The target is a phasin domain-containing protein from *Rhodoferax saidenbachensis*, and the binder is an 82-residue minibinder.

Target sequence: MEKIMKTELEPHAVEGRLAEVPEGADDSLNSAFQKNAGDAVNAIAAAEEVIALATAIAKKALDISLMHQTSSIELILQAAQATLATTEVAVQKTLMEAKASALKTLELARTIKGERPVSAKKKPVRSRQSRLPS

Starting binder sequence: DDEDEDETEDERKLRFIKRLLEKAKSIFKRHGPKFKKHLNDIYKAIKSGDFDKAEKFIEKYDKQMDKFKKEYKEVKKELKKI

The two are predicted to dock like this:
Amino acid sequence: MEKIMKTELEPHAVEGRLAEVPEGADDSLNSAFQKNAGDAVNAIAAAEEVIALATAIAKKALDISLMHQTSSIELILQAAQATLATTEVAVQKTLMEAKASALKTLELARTIKGERPVSAKKKPVRSRQSRLPS
Amino acid sequence: DDEDEDETEDERKLRFIKRLLEKAKSIFKRHGPKFKKHLNDIYKAIKSGDFDKAEKFIEKYDKQMDKFKKEYKEVKKELKKI
């Protein structure tokens, strides 16, 4: 059984040569961005699970109501509203944090490469509004 | 299908709540992979030194957030009408 190969020192073993890059800050910032991006993806998955749980509760309440003609709709409604609000806030926060980290990583990468923070924000934000008013 | 006279108003509301929650879950299901793809594209563009492309992917990420926010807000509005 030839299993040893699958334990190969995968990622960092291959990267052993990067010691020639004394700018450990660049690697740290890339790692931070990847972590924040992962947190955003995980927050989305967690939101899906929480919403699925709320959906199952509403379905069970519906099944019970059909059998017993009793209703706790206000509790289910409040739970649904809280679930949607909480998942929205959590997902928005992680998405914004991932964006902020991406911007920081980009600025550092430009600086390390000798490129100045460009005035690339030349896109006319104001003209965007004149297009909207329809 | 649910025009039966036997269904109470509360049962109709519960069914509507369930449908809205399923719609919200679907929003995450559709947008989640797109966010993941944009984040990966941003990372790859930065790592390869194509910073102009990285900025364009960040703009796409922003547009995706706006679209997600708009769709999600519509579900919340419908739920408040109950």

Every structure and every binding effect described here was computed, not measured, and any of them could be wrong.

The first mutant carried p.Phe35Tyr, p.Tyr43Leu and p.Glu59Asp and, compared with the template, was predicted to preserve affinity for the target. All three positions lie on the binder: 35 and 43 in its first helix, 59 in its second. Phe35 had rested against the target's Ile44 and Leu95, and Tyr35 did the same. Tyr43 had touched the target's Asn30, Phe33 and Gln34, with a hydrogen bond to Gln34; Leu43 kept only the contacts with Phe33 and Gln34. Residue 59 had no lasting contact in either form. Leucine's greasy contact with Phe33 may have made up for the lost hydrogen bond. The template stayed as it was.

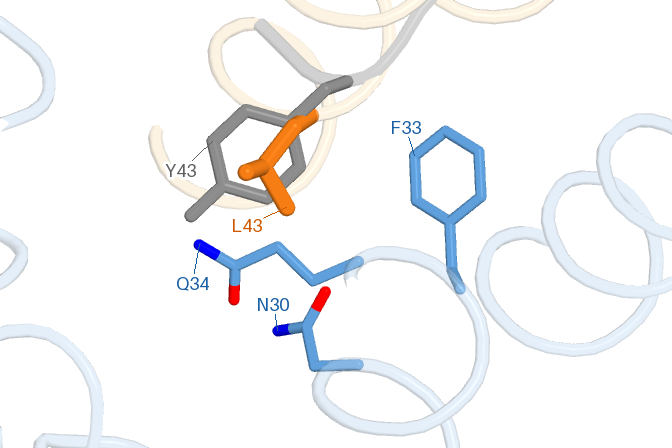
Close-up of p.Tyr43Leu, with the old side chain in gray, the new one in orange and the target's Asn30, Phe33 and Gln34 in blue. Throughout, dashed lines are the polar contacts of just the one model drawn; some don't hold up in repeat predictions, and the text doesn't count them.

The next mutant combined p.Phe35Val, p.Ile46Ala and p.Glu55Asp, and its effect on target engagement was predicted to be comparable to the template's. Val35 still met the target's Ile44 and Leu95. In the same helix, Ile46 had touched the target's Thr105 and Leu106, and the smaller Ala46 reached only Leu106. In helix 2, Glu55 had lain against Leu106 and formed a salt bridge with the target's Arg110; Asp55 gave up the first and kept the second. Because aspartate carries the same negative charge as glutamate, the pairing with arginine probably survived the shortening. The template was not replaced.

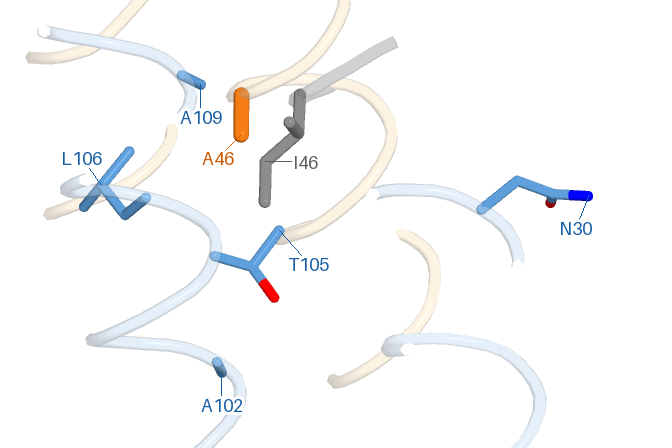
Close-up of p.Ile46Ala, with the target's Asn30, Ala102, Thr105, Leu106 and Ala109.

Following p.Lys18Tyr, p.Phe35Tyr and p.Glu55Asp, predicted binding to the target was essentially unaltered. Lys18, in the binder's first helix, had leaned on the target's Lys59, and Tyr18 covered both Lys59 and the neighboring Thr55. Tyr35 again kept the contacts of Phe35, and Asp55 again kept the salt bridge with the target's Arg110 while losing Leu106. Exchanging lysine for tyrosine removed a positive charge sitting beside another lysine, yet any benefit was too small to show. The same template went forward.

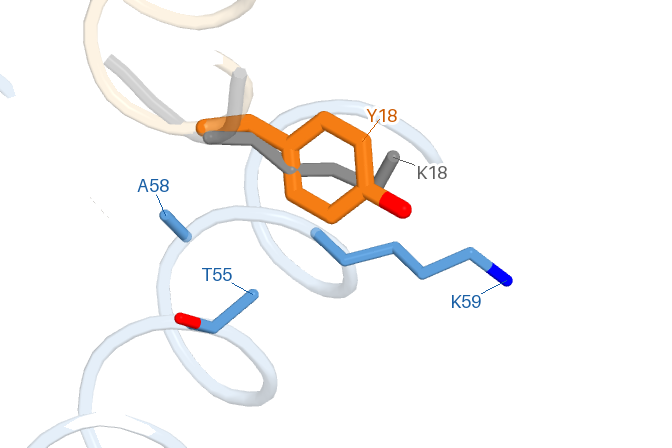
Close-up of p.Lys18Tyr, with the target's Thr55, Ala58 and Lys59.

The mutations p.Glu22Tyr and p.Met65Glu in the binder were expected to raise affinity for the target. The contacts do not explain why. In helix 1, Glu22 had touched the target's Thr55, and Tyr22 held no lasting contact. In helix 2, Met65 had packed against the target's Leu95 and Met96, and Glu65 let go of both. Phe28 also lost its contact with the target's Glu48. Since the two mutations came together, neither can be credited alone. This mutant became the new template, in which the unchanged Tyr43 now sat among the target's Phe33, Asn36, Ala37, Ala102 and Thr105.

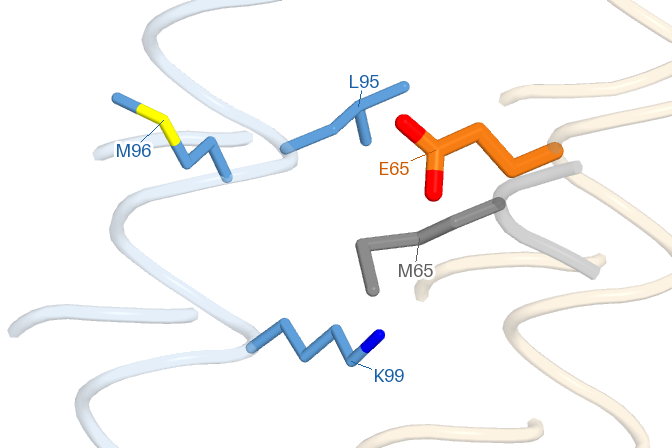
Close-up of p.Met65Glu, with the target's Leu95, Met96 and Lys99.

In simulations of the complex with the target, the mutant with p.Leu21Arg, p.Tyr43Phe and p.Lys76Pro was predicted to bind far less favorably than the template. Leu21, in helix 1, had packed on the target's Ala80 and Leu84; Arg21 turned to Thr55 and Lys59 instead. Phe43 kept most of Tyr43's surroundings but lost its hydrogen bond to the backbone of the target's Ala102. In helix 2, Lys76 had packed on Leu84 and paired with the target's Glu88, whereas Pro76 made only a faint contact with Gln81. A likely factor is that arginine brought positive charge toward Lys59 and left a greasy patch uncovered, though the mutations were not separated. The template was kept.

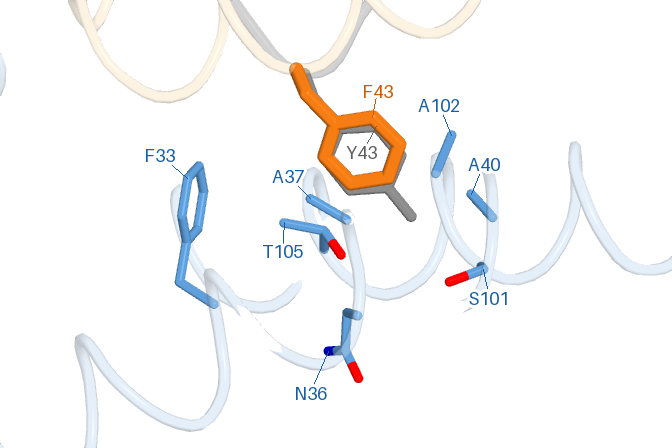
Close-up of p.Tyr43Phe, made alongside p.Leu21Arg and p.Lys76Pro, with the target's Phe33, Asn36, Ala37, Ala40, Ser101, Ala102 and Thr105.

With p.Leu14Ala, p.Lys25Glu and p.Tyr43Phe acquired by the binder, the complex with the target was predicted to be more stable. All three sites lie in helix 1. Leu14 had packed on the target's Leu62, Leu66, Ile73 and Ile76, and Ala14 kept only Leu66. Lys25 had held no lasting contact, while Glu25 touched Thr55 and formed a salt bridge with the target's Lys59. Phe43 stayed among Phe33, Asn36, Ala37, Ala102 and Thr105 without the hydrogen bond of Tyr43. The new pairing of opposite charges at Glu25 may have helped, but the gain belongs to the set. This mutant became the template.

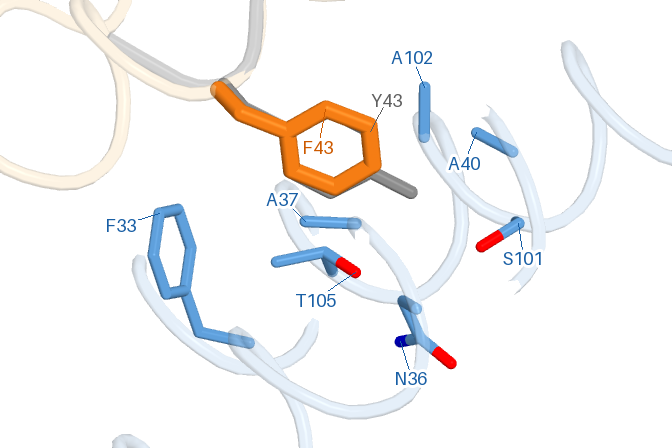
Close-up of p.Tyr43Phe, made alongside p.Leu14Ala and p.Lys25Glu, with the target's Phe33, Asn36, Ala37, Ala40, Ser101, Ala102 and Thr105.

A mutant with p.Glu11Lys, p.Phe43Ile and p.Tyr61Phe, compared with the template, was predicted to reduce affinity for the target. Near the start of helix 1, Glu11 had touched the target's Leu66, and Lys11 did not. Phe43 had filled a site lined by the target's Phe33, Asn36, Ala37, Ala102 and Thr105; Ile43 kept only a marginal contact with Thr105. In helix 2, Tyr61 had made a hydrogen bond to the backbone of Leu95 and packed on Lys99. Phe61 lost the bond but lay against both residues. Isoleucine, smaller than phenylalanine and without its ring, probably left the site around residue 43 poorly filled. The template remained in place.

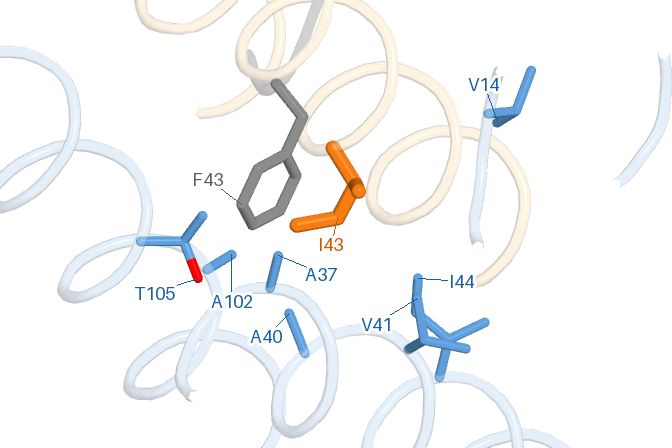
Close-up of p.Phe43Ile, with the target's Val14, Ala37, Ala40, Val41, Ile44, Ala102 and Thr105.

The effect of p.Phe43Met, p.Phe51Leu and p.Tyr72Phe on target engagement was predicted to be comparable to the template's. Met43 moved to the target's Phe33 and Gln34. Leu51, at the start of helix 2, held the same neighbors as Phe51, namely Leu106, Ala109, Arg110 and Lys113, and its backbone gained a hydrogen bond to Arg110. Farther along, Phe72 still packed on the target's Leu84 and Glu88 but lacked the hydrogen bond that Tyr72 had made to the backbone of Leu84. All three replacements stayed greasy, which may be why the surface tolerated them together. No change was carried forward.

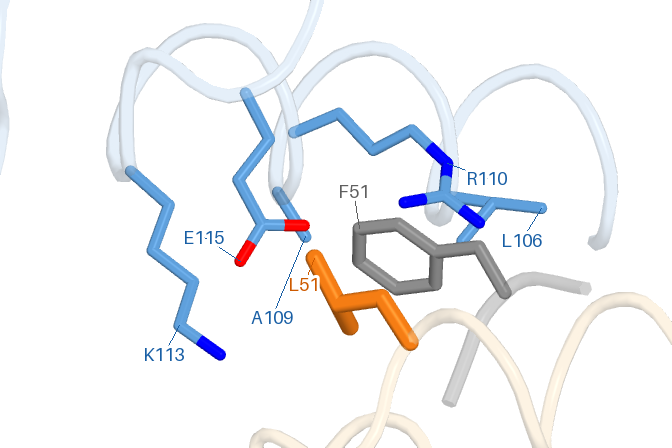
Close-up of p.Phe51Leu, with the target's Leu106, Ala109, Arg110, Lys113 and Glu115.

Following p.Lys13Thr, p.Glu55Lys and p.Tyr61Glu, predicted binding to the target was greatly reduced, and the binder shifted on the surface. Lys13 had lain against the target's Ile73, and the shorter Thr13 scarcely reached it. Glu55 had paired with the target's Arg110, a link that Lys55 lost. Glu61 gained a salt bridge with Lys99 but gave up Tyr61's hydrogen bond to the backbone of Leu95. Placing lysine near Arg110 set like charges where opposites had been, a plausible source of harm, although the shift makes any single cause uncertain. The template stood.

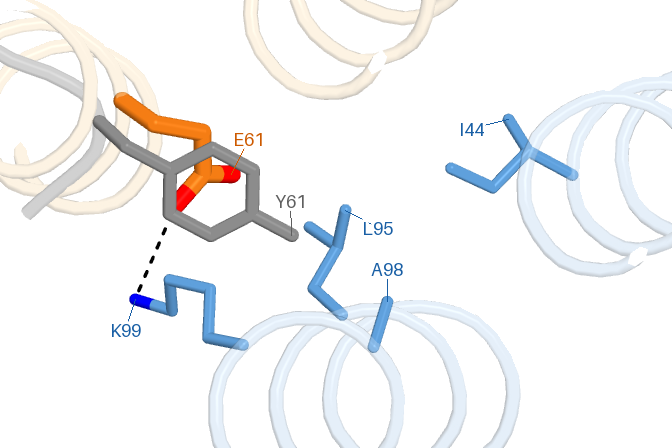
Close-up of p.Tyr61Glu, with the target's Ile44, Leu95, Ala98 and Lys99.

The mutations p.Leu21Phe and p.Lys73Arg in the binder were expected to leave affinity for the target about the same. Leu21 had packed on the target's Ala58, Lys59, Ala80 and Leu84. Phe21 kept all of these but Lys59, added Thr55 and Thr83, and made a hydrogen bond from its backbone to Thr55. Residue 73, in helix 2, had no lasting contact as lysine or as arginine. Elsewhere, the salt bridge between Glu25 and the target's Lys59 was lost. Phenylalanine is larger than leucine but just as greasy, which probably suited the alanines and Leu84. The template did not change.

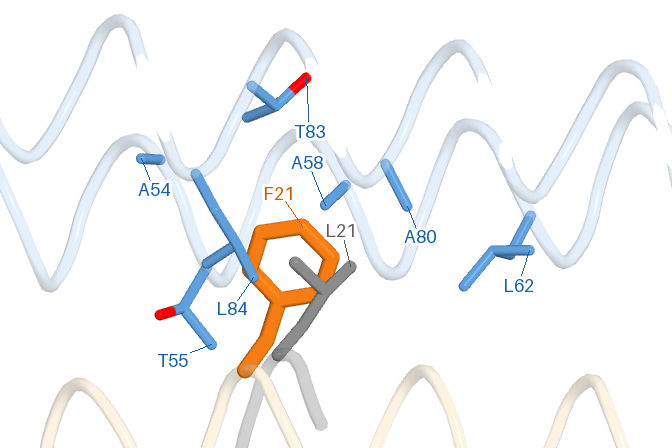
Close-up of p.Leu21Phe, with the target's Ala54, Thr55, Ala58, Leu62, Ala80, Thr83 and Leu84.

In simulations of the complex with the target, the mutant with p.Tyr22Glu, p.Gly32Lys and p.Lys69Phe was predicted to bind more favorably than the template. In helix 1, Tyr22 had packed on the target's Lys59, and Glu22 added a salt bridge to it. Gly32 had made only marginal contact with Ile44 and Glu48; Lys32 packed on Glu48 and formed a salt bridge with it. In helix 2, Lys69 had scarcely met Gln92, whereas Phe69 settled against the target's Glu88, Val91, Gln92 and Leu95. Matched charges and a new greasy contact offer a reasonable explanation, but the three were not tested apart. This mutant became the template.

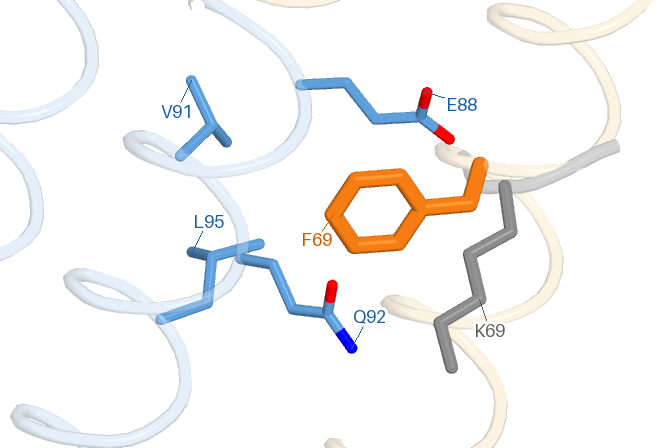
Close-up of p.Lys69Phe, with the target's Glu88, Val91, Gln92 and Leu95.

With p.Lys18Arg, p.Tyr61Phe and p.Lys76Gln acquired by the binder, the complex with the target was predicted to be about as stable as before. Lys18 had packed on the target's Lys59 and Leu62 and paired with Asp63; Arg18 lost Leu62 but kept the others. Phe61 still lay on Lys99, without Tyr61's hydrogen bond to the backbone of Leu95. Gln76 stayed on Leu84 and replaced the salt bridge to the target's Glu88 with a hydrogen bond. Arginine's positive charge probably preserved the pairing with Asp63. The template was retained.

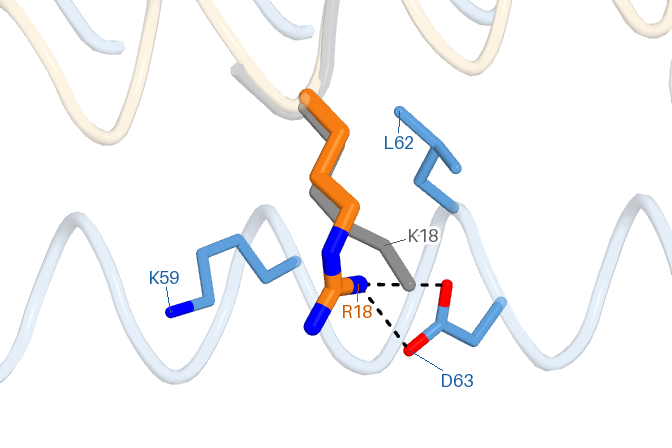
Close-up of p.Lys18Arg, made alongside p.Tyr61Phe and p.Lys76Gln, with the target's Lys59, Leu62 and Asp63.

A mutant with p.Glu25Ser, p.Phe28Tyr and p.Glu65Leu, compared with the template, was predicted to preserve affinity for the target. Glu25 had packed on the target's Ile51, Ala52 and Thr55, which the small Ser25 only grazed. Phe28 had sat against Ala47, Glu48, Ile51 and Val91; Tyr28 exchanged Val91 for Leu95 and made a hydrogen bond to the backbone of Ile44. Leu65 touched the target's Leu95, as Glu65 had. Tyrosine kept the aromatic ring at position 28, which may have balanced the weaker contact at position 25. The template was unchanged.

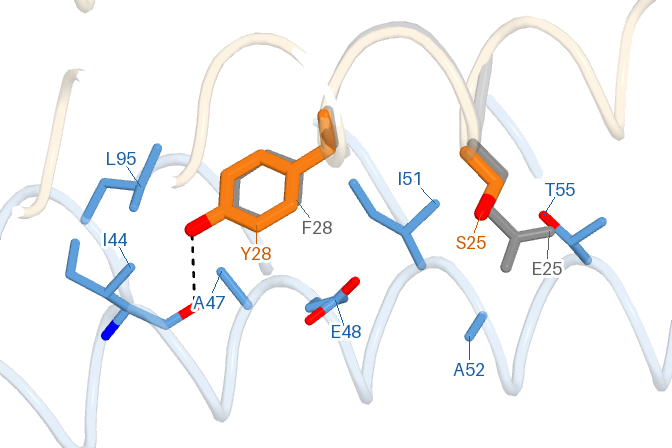
Close-up of p.Phe28Tyr and p.Glu25Ser, with the target's Ile44, Ala47, Glu48, Ile51, Ala52, Thr55 and Leu95.

The effect of p.Lys18Arg and p.Asp41Asn on target engagement was predicted to be comparable to the template's. Arg18 again kept the target's Lys59 and the salt bridge with Asp63 while losing Leu62. Residue 41, also in helix 1, had no lasting contact before or after. With so little happening at position 41, this was a fairly direct view of position 18, where the positive charge seems to matter more than which residue carries it. The template went forward as it was.

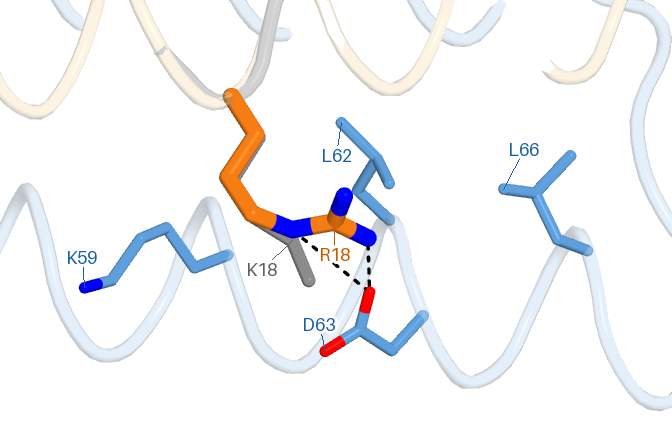
Close-up of p.Lys18Arg, made alongside p.Asp41Asn, with the target's Lys59, Leu62, Asp63 and Leu66.

Following p.Phe28Met and p.Leu39Trp, predicted binding to the target was greatly reduced. Met28 kept the target's Ala47, Glu48 and Ile51 and gained Ile44, but lost Val91. Leu39, near the middle of helix 1, had nestled against Ala40, Ile44 and Ala98; Trp39 gave up Ile44 and spread over Phe33, Ala37, Ala40, Val41, Leu95 and Ala98. The broader contact did not bring better predicted binding. Tryptophan may simply be too bulky for a place that leucine filled, though the change at position 28 could have contributed. The template was kept.

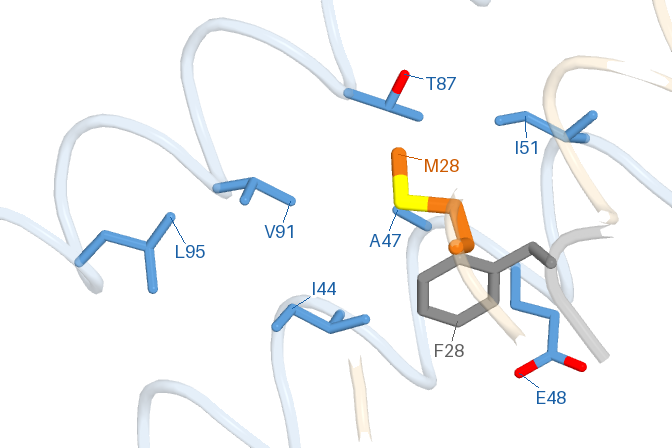
Close-up of p.Phe28Met, with the target's Ile44, Ala47, Glu48, Ile51, Thr87, Val91 and Leu95.

The mutations p.Ala14Leu, p.Leu39Phe and p.Tyr61Asn in the binder were expected to lower affinity for the target by a wide margin, and the binder shifted on the surface. Leu14 kept the target's Leu62, exchanged Leu66 for Ala61, Ile73 and Ile76, and so recovered much of the greasy contact of the starting design. Phe39 lost Ile44 and reached Phe33, Ala37, Ala40, Leu95 and Ala98. Asn61 lost both the hydrogen bond to the backbone of Leu95 and the contact with Lys99. A ring at position 39 may again have been too large, but the shift and the companion mutations leave this open. The template stayed.

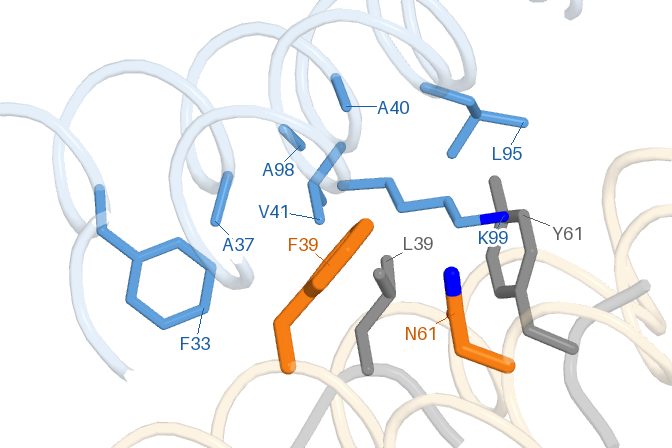
Close-up of p.Leu39Phe and p.Tyr61Asn, with the target's Phe33, Ala37, Ala40, Val41, Leu95, Ala98 and Lys99.

In simulations of the complex with the target, the mutant with p.Leu21Thr, p.Phe43Val and p.Lys76Asn was predicted to bind far less favorably than the template. Leu21 had covered the target's Ala58, Ala80 and Leu84, while Thr21 touched only Thr55. Phe43 had sat among Asn36, Ala37, Ala40, Ala102 and Thr105; Val43 left them for Phe33 and Gln34. Asn76 kept a hydrogen bond to the target's Glu88 but lost Leu84 and the salt bridge. Smaller side chains at positions 21 and 43 probably left greasy surface exposed. The template was not replaced.

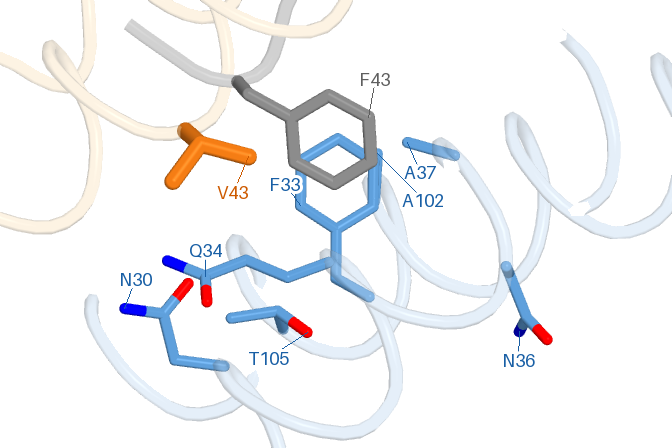
Close-up of p.Phe43Val, with the target's Asn30, Phe33, Gln34, Asn36, Ala37, Ala102 and Thr105.

With p.Leu21Lys, p.Glu22Thr and p.Lys32Asp acquired by the binder, the complex with the target was predicted to be far less stable. Lys21 kept Ala58, lost Ala80 and Leu84, and came to lie on the target's Lys59. Thr22 dropped the salt bridge that Glu22 had made with Lys59. Asp32 still touched the target's Glu48, but where Lys32 had paired with it, there were now two negative charges. Like charges facing each other at Lys59 and Glu48 probably weakened the complex, with no way to apportion the loss. The template held.

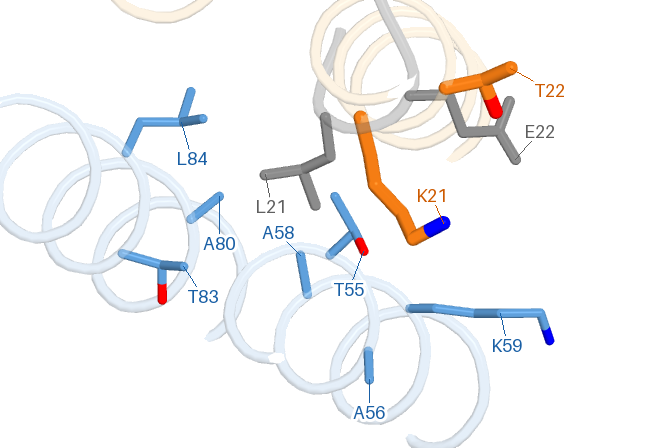
Close-up of p.Leu21Lys and p.Glu22Thr, with the target's Thr55, Ala56, Ala58, Lys59, Ala80, Thr83 and Leu84.

A mutant with p.Ser48Leu, p.Tyr61Lys and p.Phe69Met, compared with the template, was predicted to reduce affinity for the target severely. Residue 48 had no lasting contact in either form. Lys61 kept the hydrogen bond to the backbone of Leu95 and the contact with Lys99, and added Ala98. Met69 held the target's Val91 and Gln92 but released Glu88 and Leu95. Elsewhere, Lys73 lost its salt bridge with Glu88. A lysine at position 61 beside the target's Lys99 sets two positive charges together, which may account for part of the drop. The template was unchanged.

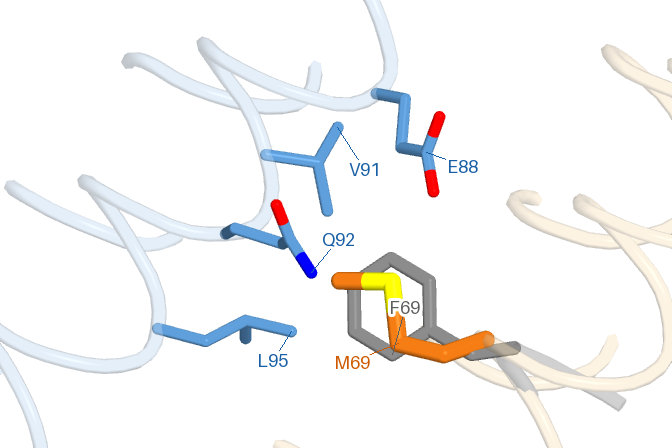
Close-up of p.Phe69Met, with the target's Glu88, Val91, Gln92 and Leu95.

The best design overall was therefore the template set by p.Tyr22Glu, p.Gly32Lys and p.Lys69Phe. It also retained p.Leu14Ala, p.Lys25Glu, p.Tyr43Phe and p.Met65Glu, while position 22 had returned to its original glutamate. Its predicted affinity was far better than that of the starting design.

Best binder sequence: DDEDEDETEDERKARFIKRLLEKAESIFKRHKPKFKKHLNDIFKAIKSGDFDKAEKFIEKYDKQEDKFFKEYKEVKKELKKI

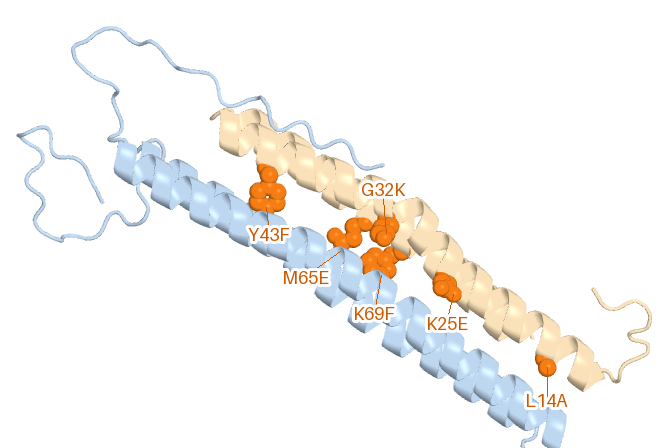
The whole complex of the best design, with the target in pale blue, the binder in pale orange and the side chains that differ from the start as orange spheres.

What the predictions favor for this target is a greasy spine flanked by matched charges. Position 21 should be leucine or phenylalanine, to cover the target's Ala58, Ala80 and Leu84; arginine, threonine and lysine there all appeared in mutants predicted to be much weaker. Position 43 favors phenylalanine, set among Asn36, Ala37, Ala40, Ala102 and Thr105. Leucine and methionine were tolerated, while isoleucine and valine came with predicted losses. Position 39 favors leucine over larger rings, position 28 an aromatic residue, and position 69 phenylalanine against Val91 and Leu95. At position 61, tyrosine is the safest choice and phenylalanine was sometimes tolerated, but glutamate, asparagine and lysine all accompanied large predicted losses.

Around that spine, charge should oppose charge: an acid at position 22 for the target's Lys59, an acid at 55 for Arg110, and lysine at 32 for Glu48. Lysine or arginine at 18 suits Asp63, and lysine at 76 suits Glu88, where glutamine also served. The predictions advise against like charges at these sites, polar or undersized residues at 21 and 43, proline at 76, and extra bulk at 39. Most of these mutations were tested in company, so each lesson is a leaning rather than a rule. More contact was no guarantee either: alanine at 14 and glutamate at 65 both arrived in mutants with improved predicted affinity while touching less of the target.